Designing a minibinder against a Clp ATPase C-terminal domain

The target is a bacterial Clp ATPase C-terminal domain-containing protein, possibly just one domain of it. Its site is a mostly helical surface with adjoining loops, where leucines and alanines lie among charged side chains.

Target sequence: MLSKDDLEKIVEIQLEHLSKRLREKHINVEFTDNAKKQLMDEGYDPAFGARPLKRTIQQRLENRLAAELLEGKFAPGDSIKIDADGHSFKFEKIN

Starting binder, 86 residues: SIDDKFKRYKKKLKKFVKKAEKSGKPAKKYKKAGGKGDLRALNDFLASLSKDEEREYQSAVIEMSPPQIRKLRRLLRRLQRIIEAQ

A model of the two together, with the target as the first chain:
Amino acid sequence: MLSKDDLEKIVEIQLEHLSKRLREKHINVEFTDNAKKQLMDEGYDPAFGARPLKRTIQQRLENRLAAELLEGKFAPGDSIKIDADGHSFKFEKIN
Amino acid sequence: SIDDKFKRYKKKLKKFVKKAEKSGKPAKKYKKAGGKGDLRALNDFLASLSKDEEREYQSAVIEMSPPQIRKLRRLLRRLQRIIEAQ
């Protein structure tokens, strides 16, 4: 069984991977502690451990970023703060 | 490869835009969804894909180059103009 500390480390590793990919496209992202906590809560399943985390990051973060890029709300060169309130994620340009 | 995925989804989107020019169906979907701007056009296109295709497309977009993203955006804006002309 994963400890809370272990799950947090896995989340941070996965978010660093996403951040690195986005930096290659000149997009900087910051994640608040609330956003990390929300991902831990959604990405952990008693039956599958942290296996759902990758899908959660894709569905909750990557898909939304893709939509915002295609809409033109975000562009290369932007810095984006990703926060959460326990139910939804909030994306805010902070330049 | 990302270039192959870009070509495939550009072709799918272009086909979808031509179909919408003929029928007007995207405008009806967006009335129910209540979207704004290019978001309405994008949601209608994504709804035309299978779940696996949608997942692959959205995941691929963040890997695409700025020119590739701009080409997809131009097609989405063309679709949006069709919707707004209804």

Nothing here is measured in a laboratory: structures and outcomes alike are computed predictions. Each round mutates the parent, the best design so far, and is compared with it.

1. Problem: In binder helix 3, I62 rests against target L22, E62, L65 and A66. What follows from I to Y at position 62? Solution: The mutation is predicted to be damaging, and the parent stays. The variant cannot be placed reliably on the target, perhaps because tyrosine is too large and polar for this mostly nonpolar patch.

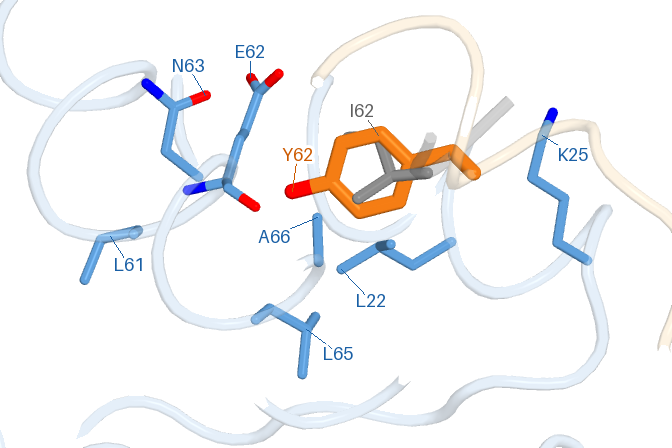
I to Y at position 62, with the old side chain gray, the new one orange and target residues, including L22, E62, L65 and A66, blue. Here and below, any dashes link polar atoms that lie close in one sampled model; some don't hold up in repeat predictions, and the text doesn't count them.

2. Problem: D44, in binder helix 2, has no lasting contact with the target. Does D to N at position 44 matter? Solution: It is predicted to be tolerated, with no real gain, so the parent is kept. Asparagine also stays clear of the target, which probably explains why the charge counts for little.

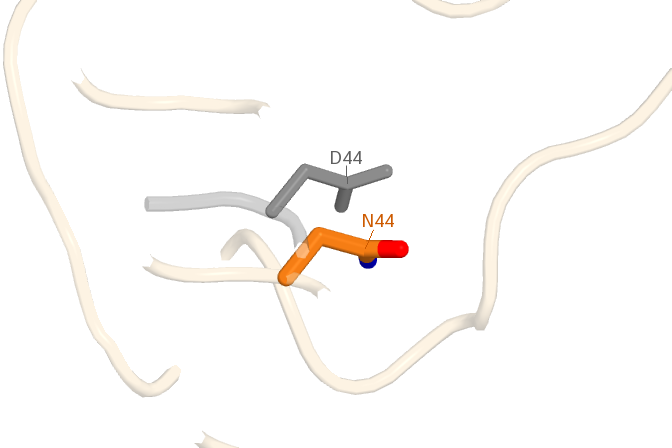
D to N at position 44, with no target residue near enough to draw.

3. Problem: P66, in binder helix 4, touches target P76. How does P to W at position 66 fare? Solution: Predicted affinity rises sharply, and this becomes the parent. Tryptophan lies against target K25, I27, L69, A75 and P76 and hydrogen-bonds to the K25 backbone. Its broad ring likely covers nonpolar surface that proline cannot reach. Elsewhere, binder D38 gains a salt bridge to target K73.

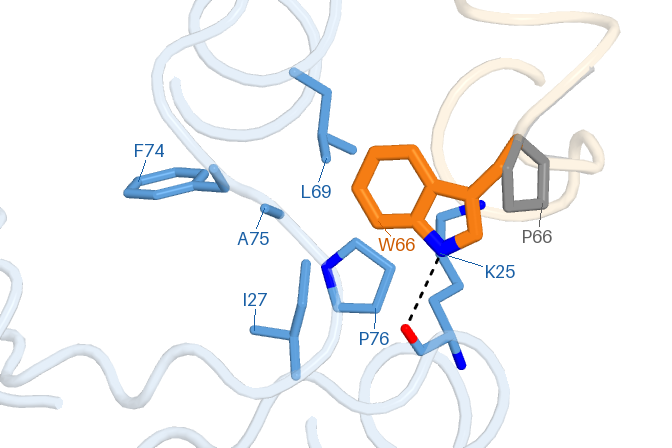
P to W at position 66, with target K25, I27, L69, A75 and P76.

4. Problem: Besides that salt bridge, D38 in binder helix 2 has a backbone hydrogen bond with target E71, whose like charge is close by. What about D to F at position 38? Solution: The variant ranks higher and is carried forward. Phenylalanine gives up those polar links and leans on target L70 and E71, while binder L39 loses contact with E71. Covering leucine and removing charge repulsion plausibly outweigh the losses.

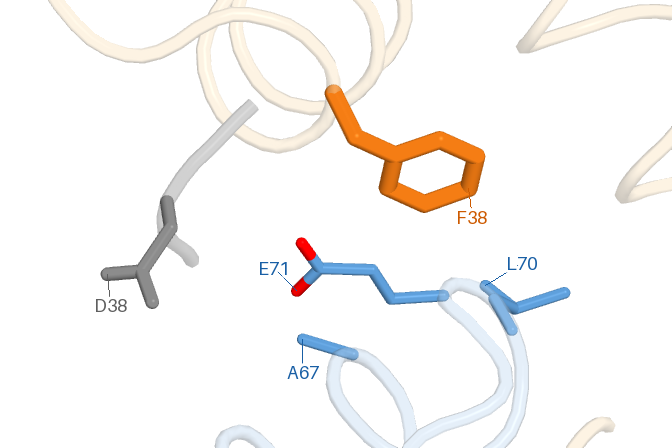
D to F at position 38, with target A67, L70 and E71, the old binder laid onto the new pose.

5. Problem: E63, in binder helix 3, lies along target R21 and forms a salt bridge with it. What does E to Y at position 63 do? Solution: Predicted affinity falls, and the parent stands. Tyrosine still touches R21, but the bridge goes, as do contacts made by binder R55, Y57 and Q58. The ring may be unsettling the helix, although this round alone cannot separate added bulk from lost charge.

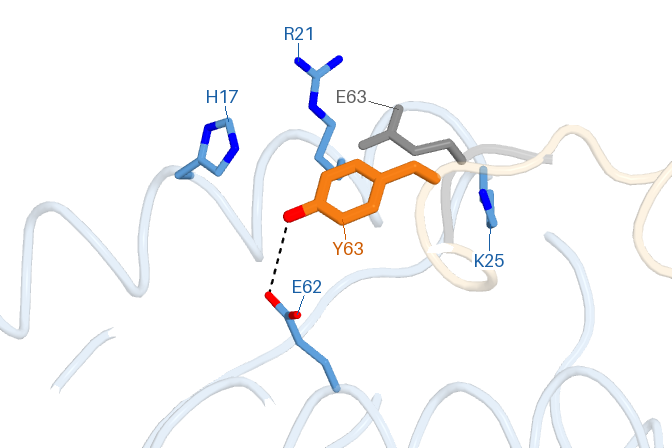
E to Y at position 63, with target H17, R21, K25 and E62.

6. Problem: R77, in binder helix 4, only grazes target E71. How does R to Q at position 77 compare? Solution: It ranks about level with the parent, which is retained. Glutamine makes no persistent target contact, suggesting that this peripheral position contributes little.

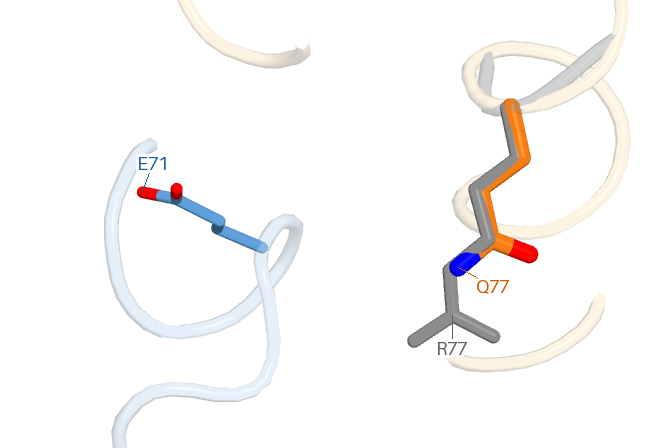
R to Q at position 77, with target E71.

7. Problem: Binder loop residue M64 has a backbone hydrogen bond with target K25, and L72 in binder helix 4 touches target L70. What comes of M to A at position 64 with L to I at position 72? Solution: The variant is expected to be a weaker binder and is set aside. Both contacts survive, but backbone hydrogen bonds from binder R55 to target Q58 and binder S59 to target R21 disappear. The local contacts do not explain the decline, and neither mutation can be singled out.

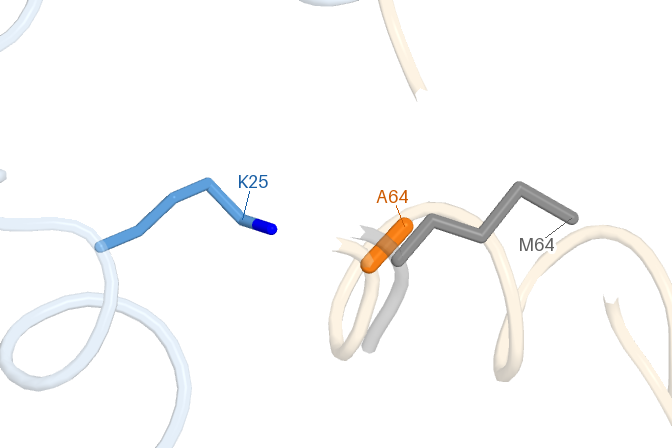
M to A at position 64, with target K25.

8. Problem: I69, in binder helix 4, sits against target L69 and L70. What happens with I to Y at position 69? Solution: Predicted affinity falls steeply, so isoleucine stays. No dependable bound arrangement emerges. A large ring tipped with a hydroxyl probably fits poorly against these leucines.

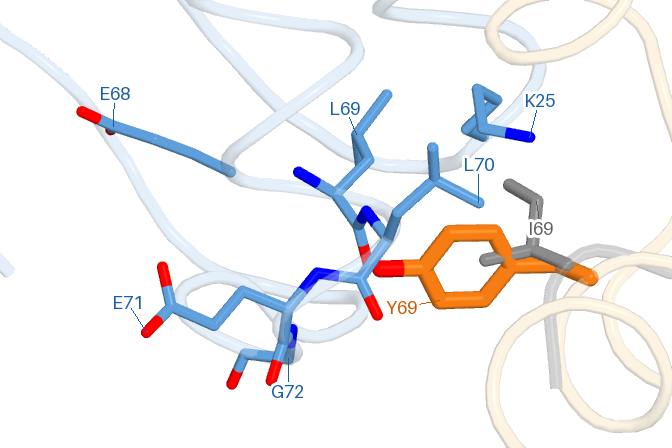
I to Y at position 69, with target K25, L69 and L70, the variant laid onto the parent's pose.

9. Problem: Binder E63 pairs with target R21 in the parent. What is the effect of E to G at position 63? Solution: The mutation is predicted to be tolerated, leaving the ranking much the same and the parent in place. Glycine has no salt bridge and merely brushes target K25, while binder S59 gains a hydrogen bond to target E62. The bridge seems dispensable, which points to bulk as the trouble in round 5.

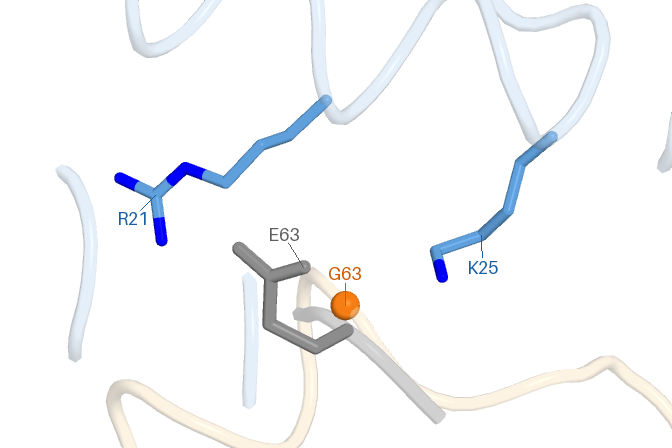
E to G at position 63, with target R21 and K25.

10. Problem: In binder helix 3, Y57 touches target L70 and E63 pairs with target R21. What about Y to F at position 57 with E to D at position 63? Solution: The pair is predicted to be advantageous and gives the new parent. Phenylalanine keeps the L70 contact, aspartate keeps the salt bridge, and binder V61 now reaches target L69. A less polar ring and a shorter acid may seat the helix better, but their separate shares are unknown.

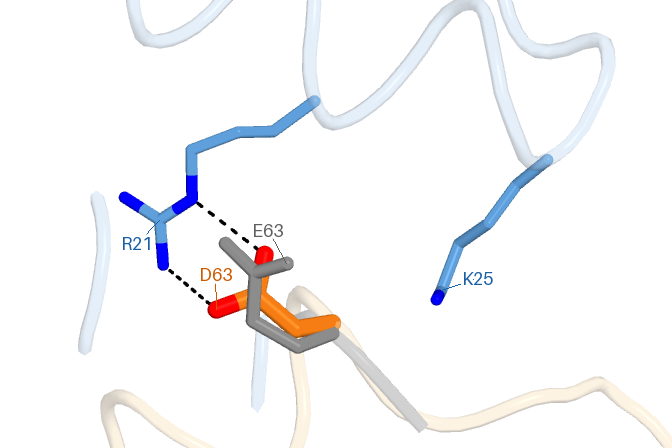
E to D at position 63, with target R21 and K25.

11. Problem: Binder W66 spans target K25, I27, L69, A75 and P76, while binder I69 meets target L69 and L70. What follows from W to P at position 66 with I to T at position 69? Solution: The variant ranks lower and is dropped. Proline reaches only target P76, and threonine scarcely meets L70. Lost nonpolar coverage at either or both positions is the likely cause.

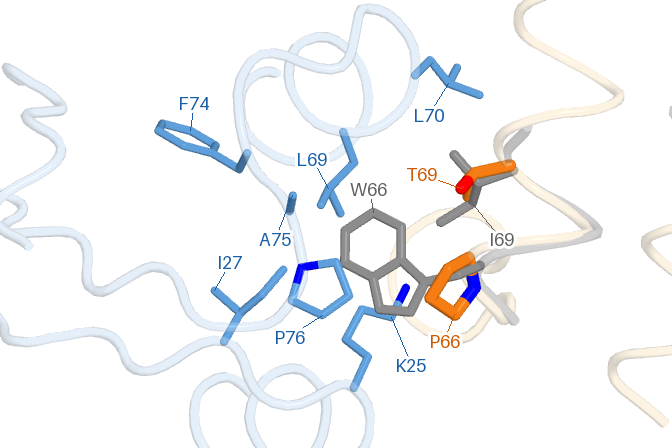
W to P at position 66 and I to T at position 69, with target K25, I27, L69, L70 and P76.

12. Problem: Binder M64 meets target K25 through a backbone hydrogen bond. How does M to L at position 64 fare? Solution: Predicted affinity holds about steady, and the parent remains. Leucine keeps the bond, which presumably does not require methionine's side chain.

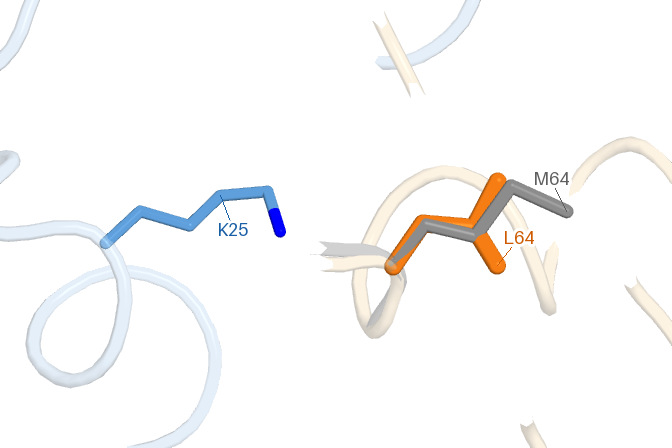
M to L at position 64, with target K25.

13. Problem: Binder I69 contacts target L69 and L70. What does I to F at position 69 do? Solution: It is predicted to be damaging and is not kept. The ring touches target K25 and L69 but leaves L70, and binder V61 loses target L69. Together with the tyrosine result, this suggests a space shaped for a compact aliphatic side chain.

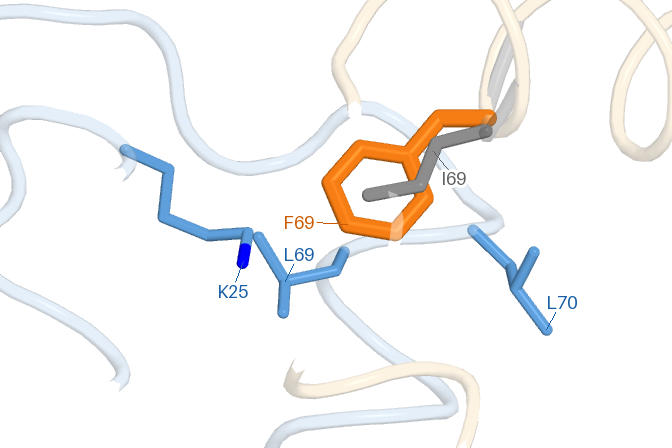
I to F at position 69, with target K25, L69 and L70.

14. Problem: Binder W66 covers the patch around target I27 and P76, and binder R77 skims target E71. What comes of W to K at position 66 with R to A at position 77? Solution: A weaker binder is expected, so the parent stays. Lysine retains only the P76 contact, and alanine has no lasting partner. Since position 77 tolerates glutamine, losing tryptophan is the likelier cause, though it is not isolated here.

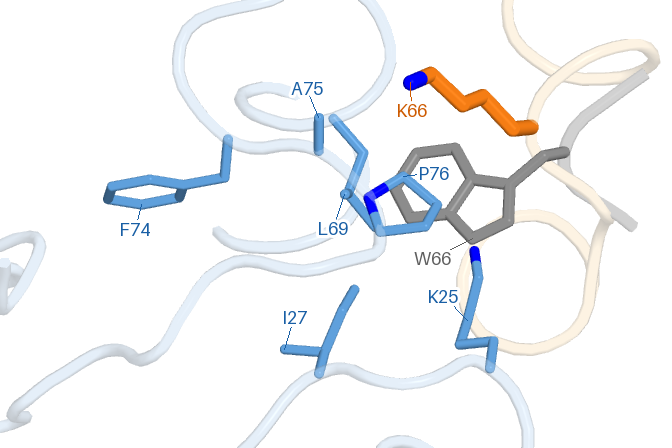
W to K at position 66, with target K25, I27, L69, A75 and P76.

15. Problem: Binder M64 and W66 both hydrogen-bond with target K25, and W66 covers the neighbouring patch. What happens with M to E at position 64 and W to L at position 66? Solution: The variant ranks far lower and is discarded. Its position on the target is too uncertain to read contacts from. Leucine may underfill the patch, and the new charge may add a penalty.

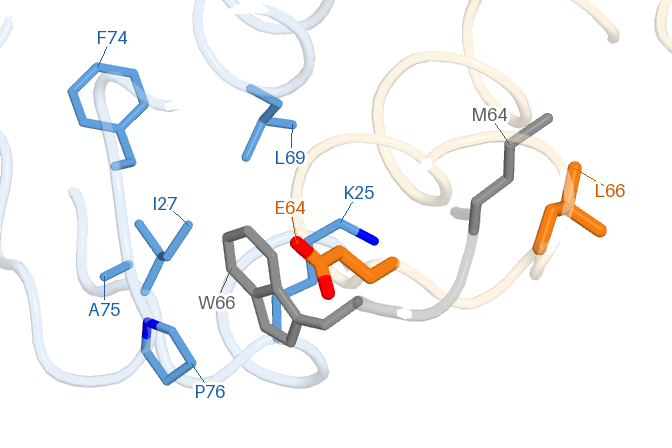
M to E at position 64 and W to L at position 66, with target K25, I27, L69 and P76, the variant laid onto the parent's pose.

16. Problem: R55, in binder helix 3, has a backbone hydrogen bond with target Q58. What follows from R to S at position 55? Solution: The ranking hardly moves, and the parent is kept. Serine preserves the bond, so arginine's length and charge appear unnecessary.

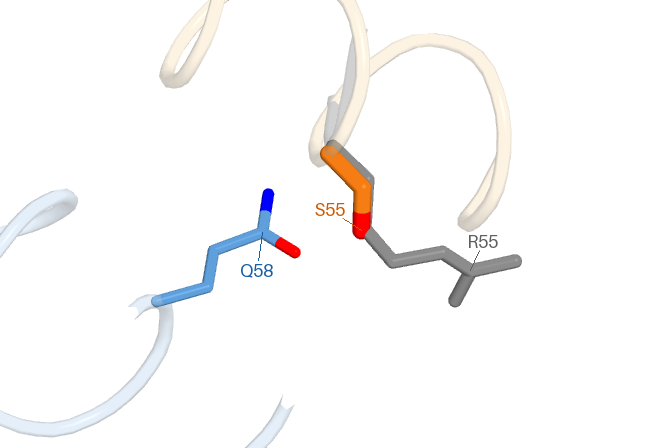
R to S at position 55, with target Q58.

17. Problem: Binder D63 forms a salt bridge with target R21. How does D to F at position 63 compare? Solution: Predicted affinity falls, and aspartate stays. Phenylalanine rests against R21 without the bridge, while binder S59 loses its hydrogen bonds to that arginine. As with tyrosine, a bulky ring here seems to disturb neighbouring contacts.

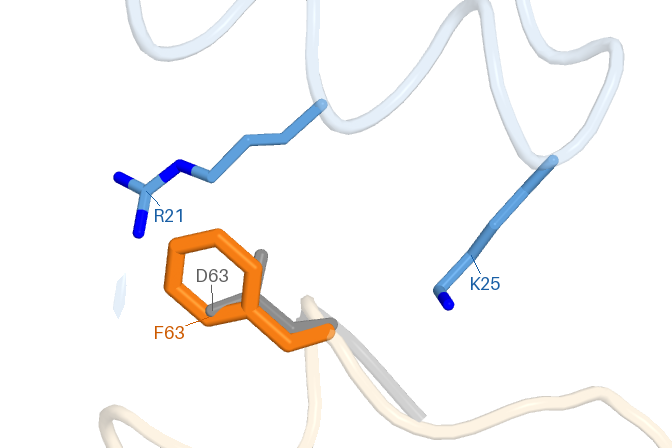
D to F at position 63, with target R21 and K25.

The best design is the parent from round 10, which carries F38, F57, D63 and W66. It ranks far higher than the start and has a confidently predicted interface.

Final sequence: SIDDKFKRYKKKLKKFVKKAEKSGKPAKKYKKAGGKGFLRALNDFLASLSKDEEREFQSAVIDMSWPQIRKLRRLLRRLQRIIEAQ

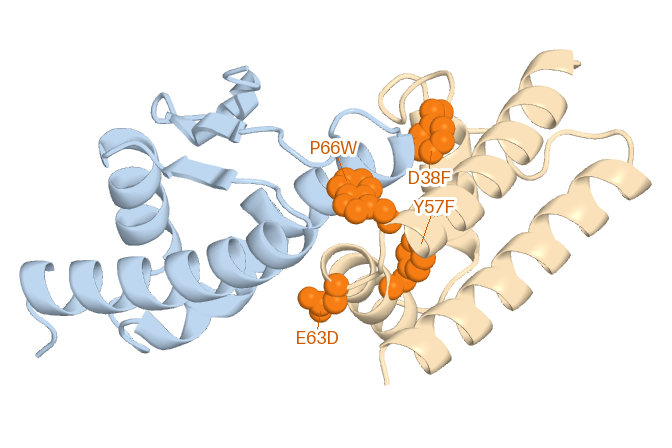
The final complex, with the target pale blue, the binder pale orange and side chains that differ from the start as orange spheres.

What does this target want from a binder? The predictions favor tryptophan at binder position 66, covering the patch around target I27, L69 and P76 and bonding to the K25 backbone. They also favor a nonpolar surround for target L70, supplied by binder F38, L42, F57, V61, I69, L72 and L76, with phenylalanine preferred over aspartate at position 38, beside target E71. Binder S59 and R73 add modelled hydrogen bonds, though neither is varied here.

At binder positions 62 and 69, the predictions favor isoleucine over the aromatic replacements tried. Position 63 suits an acid facing target R21 and tolerates glycine, while binder positions 44, 55 and 77 allow some freedom and 64 accepts leucine. The changes to avoid, on these predictions, are bulky rings at binder positions 62, 63 and 69 and the loss of tryptophan at 66.